Mutating a minibinder against a DUF697 domain-containing protein

The target was a DUF697 domain-containing protein from Merismopedia glauca, possibly a single domain of it.

Target sequence: MRIMSNNNYYELAEHLAEKFKETFESVNKYGIKKGVDEKGIDDFVEHCARLTIASAVVTSPISIAGVPVDIAHTIFQQIRVTLAVIYYKTGTYNPSFRGFLNIFAMSLGVEMGTTVAARAAHQLVIACMIKVLPQILGRTTVFRLIPIASVAVVGTANYLFIKGIGNTLKNINMGDELREVA

Starting binder sequence: SERLEAALERLKAAYDDLASFQLEMMEKGKLFFNYSPEERRADNAYFDRYMRASQDYQREREREEQ

The two are predicted to dock like this:
């Protein structure tokens, strides 16, 4: 599918938003901290990126009608990488959801602005997903324009996307907002 | 076309091997950081074969598009 209708797009963002916050709350943040401490940030990001190649980890908690399984899994690894880099750069392994969401969006070139502070938590997640989902799809879609693309062919695109996110996050100035959370 | 098809089949085989290995690790309750040295070497070998097959496939696709 090349272009989604506005209704389908908003439904996708809403479904993703429901699972996104749930996933953030349940992901093993202490395990991420330990992984970074034991292997370093580069090996941790590499591991997450490699997991996006093979569908072997389809048991990702993000499973949403209308979202390709590999995209949902890639978003799960993106959450893990974002948490890992936040910990690596700031020492905070259990950041606030609002701080996390700002950094997650910034890694995709999306600014949440002052509306983050003014919105109810659920509406914040939906607003974020509406802005970030096109960036995720756009950065992985170039390999999906092939008419008969197998998961084996698109695995490299997902891998490179996660590697790129990890590199971008290492270069983001995470600022005083995350420092106050620590 | 035969070269491209062969490259795609090699890529699919490498993908299946990598995926099967990672699924086996998950069934044992293992993640990357729980891997033994032997398991880590195997993961690296499967990954390297997959990435090489992916690069080969991309080269063959580019050749056919010219």
């Amino acid at each position: 599918m090349r272009i989604m209708s506005n209704n389908n797009y908003y439904e996708l963002a809403e479904h993703l938003a429901e699972k996104f916050k749930e996933t953030f709350e349940s992901v093993n943040k202490y395990g991420i901290k330990k992984g970074v401490d034991e292997k370093g940030i580069d090996d941790f990001v590499e591991h997450c990126a490699r997991l996006t190649i093979a569908s072997a980890v389809v048991t990702s908690p993000i499973s949403i009608a209308g979202v390709p399984v590999d995209i949902a899994h890639t978003i799960f690894q993106q959450i893990r990488v974002t948490l890992a880099v936040i910990y690596y750069k700031t020492g905070t392994y259990n950041p606030s959801f609002r701080g996390f969401l700002n950094i997650f969006a910034m890694s995709l070139g999306v600014e949440m602005g002052t509306t983050v502070a003014a919105r109810a938590a659920h509406q914040l997640v939906i607003a974020c997903m509406i802005k970030v989902l096109p960036q995720i799809l756009g950065r992985t879609t170039v390999f999906r324009l092939i008419p008969i693309a197998s998961v084996a062919v698109v695995g490299t695109a997902n891998y490179l996307f996660i590697k790129g996110i990890g590199n971008t996050l290492k270069n983001i100035n995470m600022g005083d907002e995350l420092r106050e959370v620590a | 076309s035969e070269r491209l098809e062969a490259a795609l089949e090699r890529l699919k085989a490498a993908y299946d091997d990598l995926a099967s290995f990672q699924l086996e690790m998950m069934e044992k309750g293992k993640l990357f950081f729980n891997y033994s040295p032997e398991e880590r070497r195997a993961d690296n070998a499967y990954f390297d074969r997959y990435m090489r097959a992916s690069q080969d496939y991309q080269r063959e696709r580019e050749r056919e598009e010219q």

Nothing here was measured experimentally; all structures and effects on binding are computational predictions.

Trial 1. Lys12Leu, in the binder's first helix, gave a poorer predicted binder than the starting design. The lysine had only grazed target Ser150 and Ala152, and with leucine the binder could not be placed reliably on the target. Such marginal contacts do little to explain the loss, though a residue at the rim of an interface may be better left polar. The starting design remained the running best.

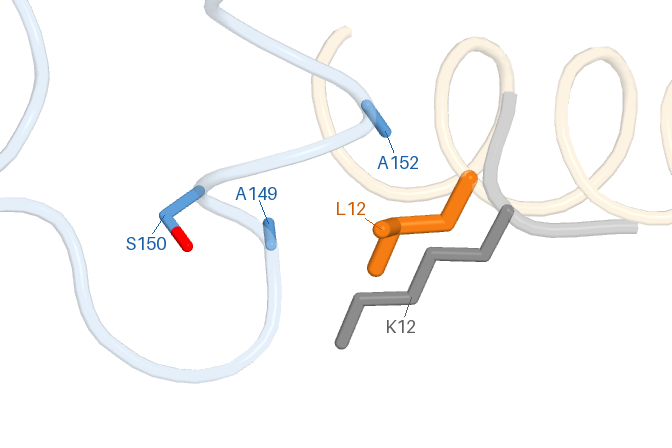
Lys12Leu beside target Ala149, Ser150 and Ala152, with the old side chain in gray, the new one in orange and target residues in blue. These views use one predicted model apiece and draw its polar contacts as dashes; the text goes by what most predictions agree on, which may be fewer bonds.

Trial 2. Asp43Asn, in the binder's second helix, was predicted to be damaging. The aspartate had formed a salt bridge with target Arg50, whereas the variant had no dependable bound arrangement. Asparagine is nearly the same size and shape but neutral, which suggested that the negative charge was what mattered. Asp43 was kept.

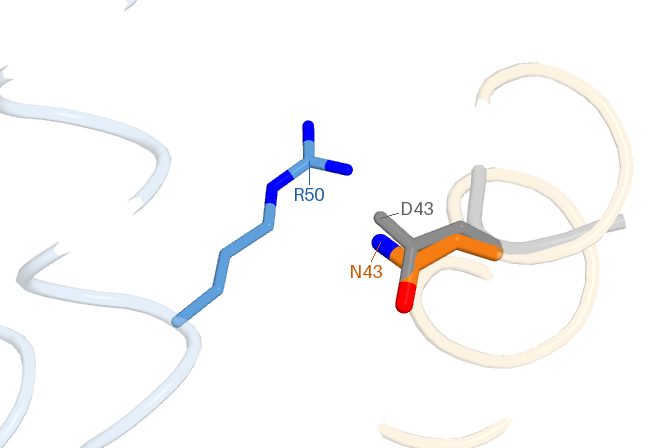
Asp43Asn and target Arg50, with the variant laid onto the earlier design's pose.

Trial 3. With Tyr15Lys in the first helix, the design was a poorer predicted binder. The tyrosine ring had rested against target Ile53, Ala54, Val151 and Ala152, and with lysine the position of the binder became uncertain. A flexible, charged side chain was probably a poor substitute for a ring on this nonpolar patch. The mutation was dropped.

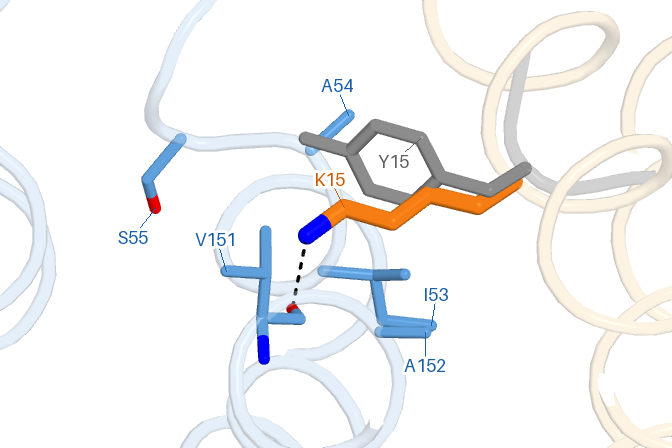
Tyr15Lys among target Ile53, Ala54, Ser55, Val151 and Ala152.

Trial 4. Tyr57Phe, in the second helix, was predicted to be tolerated, with no clear gain or loss. Both rings lay against target Val153, so the hydroxyl appeared dispensable. Elsewhere, binder Phe32 picked up contacts with target Lys39 and Phe44, without evident benefit. The running best was unchanged.

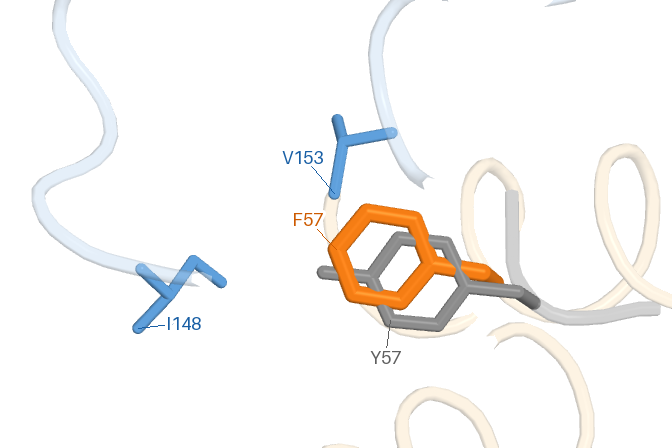
Tyr57Phe near target Ile148 and Val153.

Trial 5. The first-helix mutation Ala19Phe made a poorer predicted binder. The alanine had made only glancing contact with target Ala54, and the phenylalanine variant did not settle into a trustworthy complex. There may have been too little room between the two proteins for a large ring. Ala19 stayed.

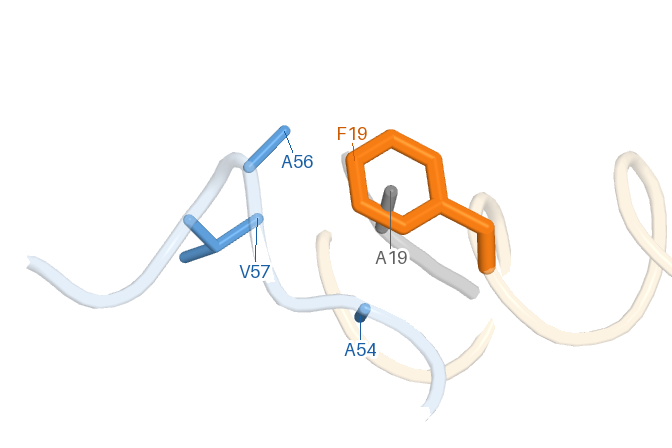
Ala19Phe near target Ala54, Ala56 and Val57.

Trial 6. Arg40Glu, in the second helix, was predicted to be strongly advantageous. The arginine had sat close to target Lys39, putting positive charge beside positive charge. Glutamate formed a salt bridge with that same lysine. Reversing the charge thus replaced a likely repulsion with an attraction, which plausibly accounted for the size of the gain. The Arg40Glu design became the running best.

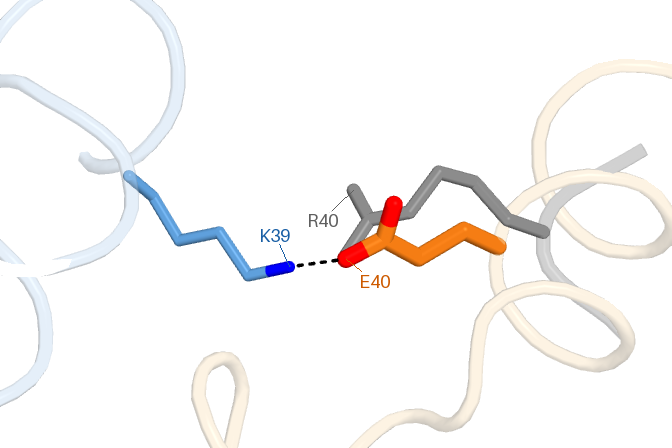
Arg40Glu and target Lys39.

Trial 7. Phe33Gln, in the loop between the binder's helices, produced a much poorer predicted binder. In the running best, the phenylalanine lay against target Lys34 and Gly35, whereas glutamine made a hydrogen bond to target Arg80 instead. Contacts also disappeared farther away, between binder Leu11 and target Val153 and between binder Met26 and target Val58. The hydrogen bond apparently could not make up for the lost packing, and the distant changes suggested that this loop residue helped seat the whole binder. Phe33 was retained.

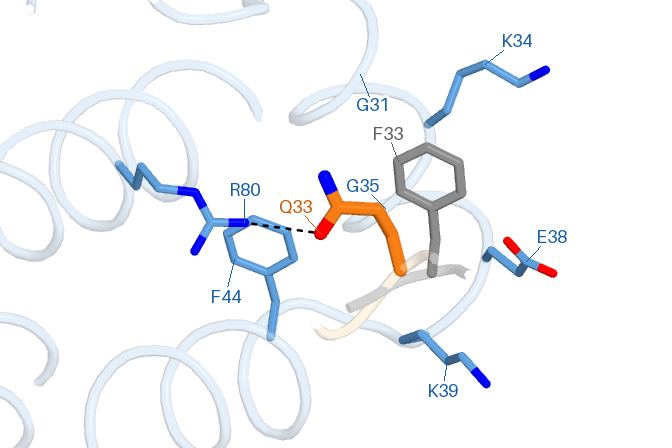
Phe33Gln with target residues including Lys34, Gly35, Glu38, Lys39 and Arg80.

Trial 8. Phe47Val, in the second helix, was predicted to be damaging. The phenylalanine had reached target Arg50, Ile53 and Tyr159, while valine touched only Arg50. Valine is also hydrophobic, but it was probably too short to span this surface. The running best kept its phenylalanine.

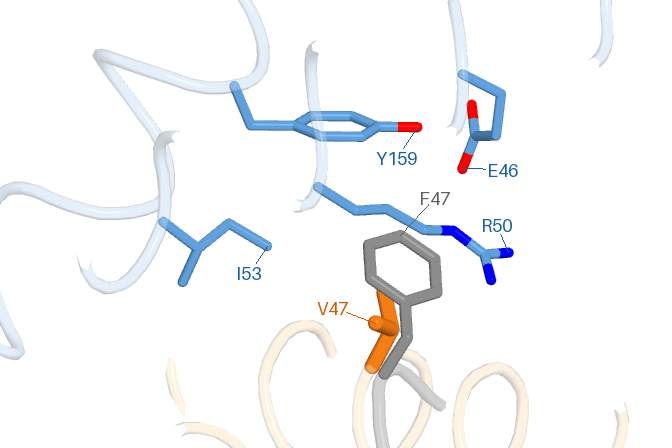
Phe47Val among target Glu46, Arg50, Ile53 and Tyr159.

Trial 9. After Leu11Ile in the first helix, the design was a far poorer predicted binder. The leucine had nestled against target Ala152 and Val153, and no reliable binding mode emerged with isoleucine. Since these residues are isomers, shape was a likelier cause than size. Isoleucine branches at the beta carbon, next to the backbone, which changes its fit and makes it less favorable in a helix. The mutation was not kept.

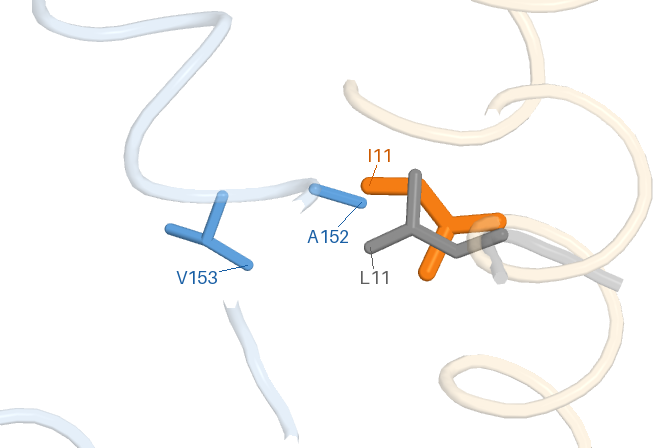
Leu11Ile beside target Ala152 and Val153.

Trial 10. Phe47Tyr was predicted to be severely damaging. Phenylalanine had fitted against target Arg50, Ile53 and Tyr159, but with a hydroxyl added to the ring the modelled complex became unreliable. The hydroxyl may have been crowded, or buried without a hydrogen-bonding partner. Together with the valine result, this pointed to a site that needed reach but accepted little extra polarity or length. Phe47 again stayed.

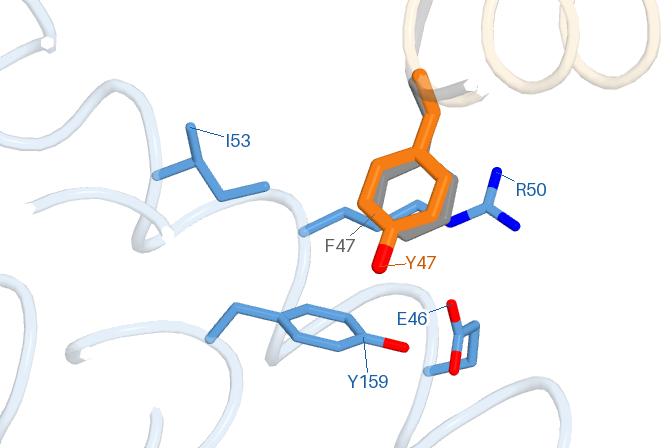
Phe47Tyr among target Glu46, Arg50, Ile53 and Tyr159, with the variant superimposed on the earlier design's pose.

Trial 11. Asp16Pro, in the first helix, yielded a much poorer predicted binder. The aspartate had no consistent contact with the target, yet the proline variant could not be positioned with any certainty. The likely cause lay within the binder. Proline lacks the backbone amide hydrogen needed for helical hydrogen bonding, and it could have distorted the helix that presents Leu11, Tyr15 and Leu18. It was discarded.

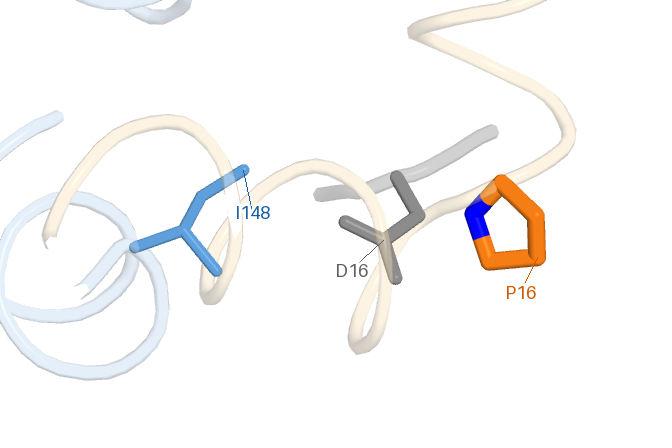
Asp16Pro and target Ile148, with the variant placed on the earlier design's pose.

Trial 12. Tyr15His, in the first helix, gave a better predicted binder. Tyrosine had contacted target Ile53, Ala54, Val151 and Ala152. Histidine gave up Ala54, kept the rest and added a hydrogen bond to the backbone of target Ile53. Its smaller ring seemed to preserve the flat packing surface that lysine had lacked, while placing a polar nitrogen within reach of the target's main chain. Tyr15His joined Arg40Glu in the running best.

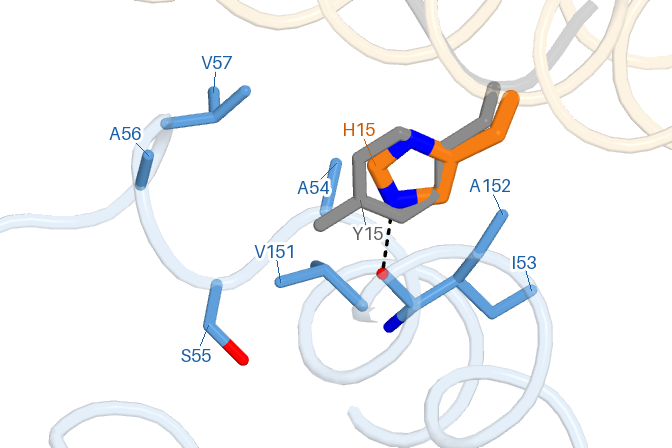
Tyr15His with target residues including Ile53, Ala54, Val151 and Ala152.

Trial 13. Gln22Ile, also in the first helix, was predicted to be advantageous. The glutamine had touched target Leu51 and made a hydrogen bond to the backbone of target Arg50. Isoleucine lost that bond but lay against both Leu51 and Ala54, while neighboring binder Leu23 lost its contact with target Val57. A hydrophobic side chain on this nonpolar stretch was apparently worth more than the interactions given up. The running best now carried Arg40Glu, Tyr15His and Gln22Ile.

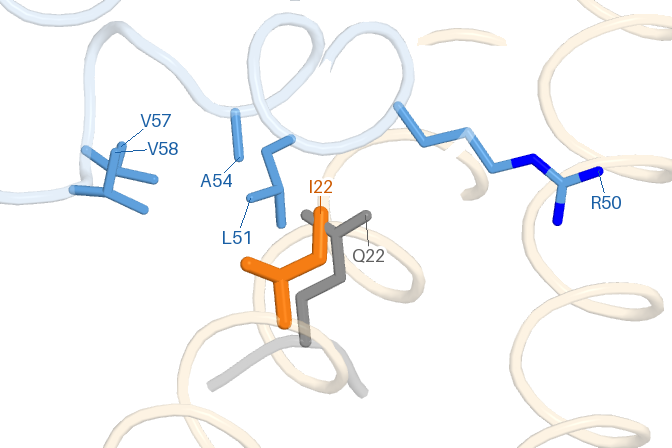
Gln22Ile among target Arg50, Leu51, Ala54, Val57 and Val58.

Trial 14. The loop mutation Phe32Leu left a predicted binder about as good as the running best. Phenylalanine had contacted Lys39, Asp43, Phe44 and His47 of the target, and leucine held on to all but Asp43. Hydrophobic bulk seemed sufficient here, with no need for an aromatic ring. As there was no clear gain, Phe32 remained.

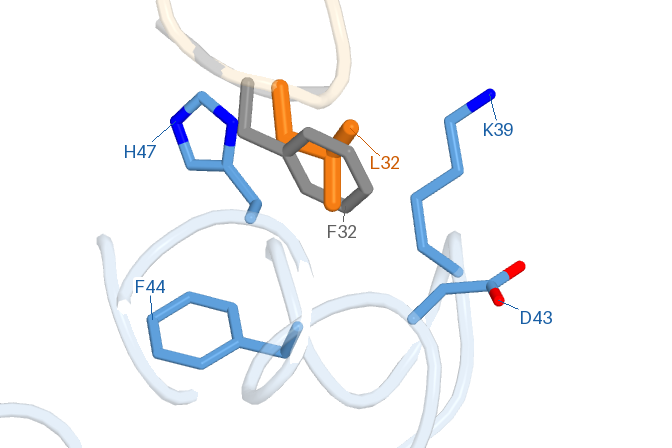
Phe32Leu against target Lys39, Asp43, Phe44 and His47.

Trial 15. Leu11Val, in the first helix, was predicted to be highly damaging. Valine still touched target Ala152 and Val153, as leucine had, but binder His15 lost its contact with target Val151. Those changes alone hardly explained so large a drop. Valine shares the beta branch of isoleucine, so both results were consistent with a need for leucine's shape or its greater ease in a helix. Leu11 was kept.

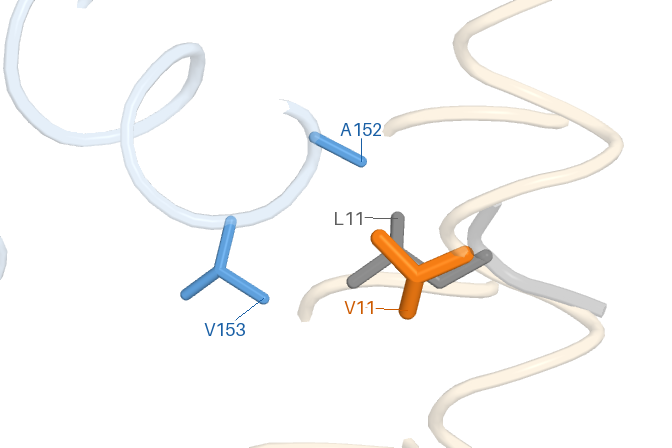
Leu11Val beside target Ala152 and Val153.

Trial 16. Asp43Glu, in the second helix, was predicted to be tolerated, performing much like the running best. Glutamate preserved the salt bridge to target Arg50. Elsewhere, binder Ala19 came to rest against target Ala54, and binder Ile22 lost touch with target Leu51. Set beside the asparagine result, this suggested that charge mattered more than side-chain length at this position. The mutation was not carried forward.

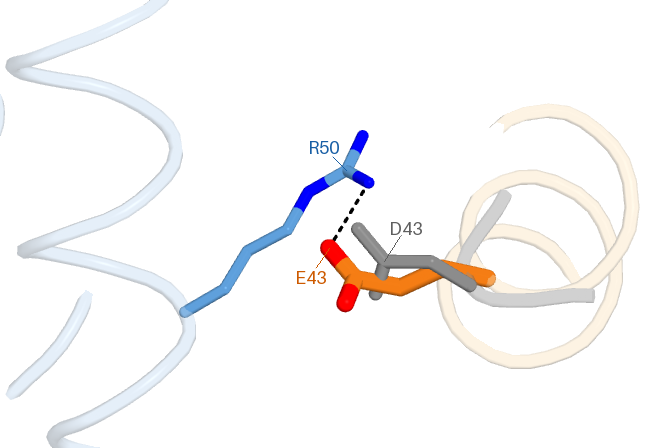
Asp43Glu and target Arg50.

Trial 17. With Phe33Leu in the loop, the design was neither a clearly better nor a clearly poorer predicted binder. Phenylalanine now lay along target Lys34, Gly35, Glu38 and Lys39, of which leucine retained Gly35 and Lys39. Since leucine served where glutamine had not, the position appeared to need nonpolar character more than a ring. The running best stood.

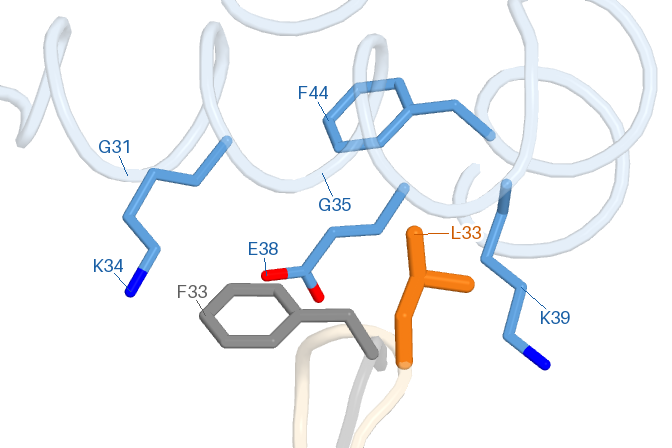
Phe33Leu with target residues including Lys34, Gly35, Glu38 and Lys39.

Trial 18. Phe47Asp, in the second helix, resulted in a far poorer predicted binder. The ring that had covered target Arg50, Ile53 and Tyr159 was gone, and the variant found no convincing placement on the target. Although an acid might in principle pair with Arg50, aspartate was probably too short and too polar to replace that packing. Phenylalanine, which had outperformed valine, tyrosine and aspartate, was retained.

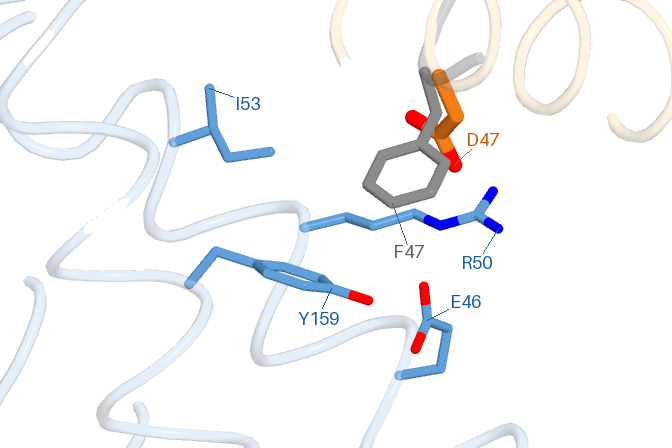
Phe47Asp among target Glu46, Arg50, Ile53 and Tyr159, with the variant overlaid on the earlier design's pose.

The best design overall came from trial 13 and carried Tyr15His, Gln22Ile and Arg40Glu. It was a far better predicted binder than the starting design, and its interface was modelled with confidence.

Final binder sequence: SERLEAALERLKAAHDDLASFILEMMEKGKLFFNYSPEEERADNAYFDRYMRASQDYQREREREEQ

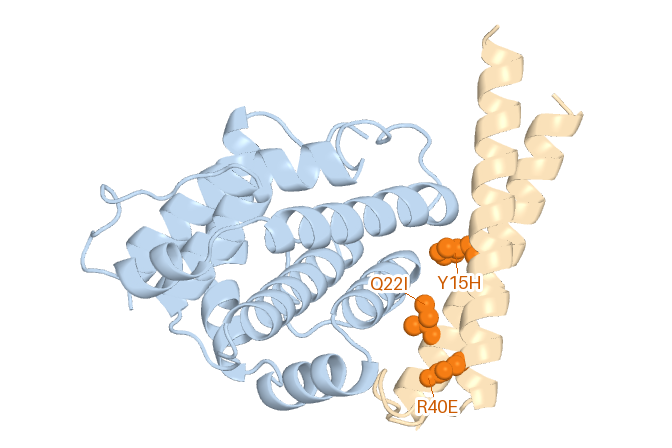
The final complex, with the target in pale blue, the binder in pale orange and the side chains that differ from the start as orange spheres.

For this target, the predictions favored closely fitted nonpolar side chains along both binder helices. In the first helix, that meant leucine at position 11 against target Ala152 and Val153, and a hydrophobic residue such as isoleucine at 22 against target Leu51 and Ala54. Between them, histidine at 15 offered a ring that could both pack and hydrogen bond to the backbone of target Ile53. In the second helix, position 47 favored phenylalanine across target Arg50, Ile53 and Tyr159, while either tyrosine or phenylalanine served at 57 against target Val153. Loop positions 32 and 33 each accepted phenylalanine or leucine.

The predictions also favored acids opposite the target's positive charges: glutamate at binder position 40 for target Lys39, and aspartate or glutamate at 43 for target Arg50. The modelled interface further included binder Leu18, Met26, Tyr50 and Met51 in packing roles, and hydrogen bonds from binder Asn44 to target Arg50 and from binder Tyr50 and Ser54 to target Thr156. These residues were never mutated, so their importance was untested.

On the binder, the predictions argued against a positive charge at 40, a neutral amide at 43, beta-branched residues at 11, leucine at 12, lysine at 15, a bulky ring at 19, glutamine at 33, smaller or more polar residues at 47, and proline within the first helix.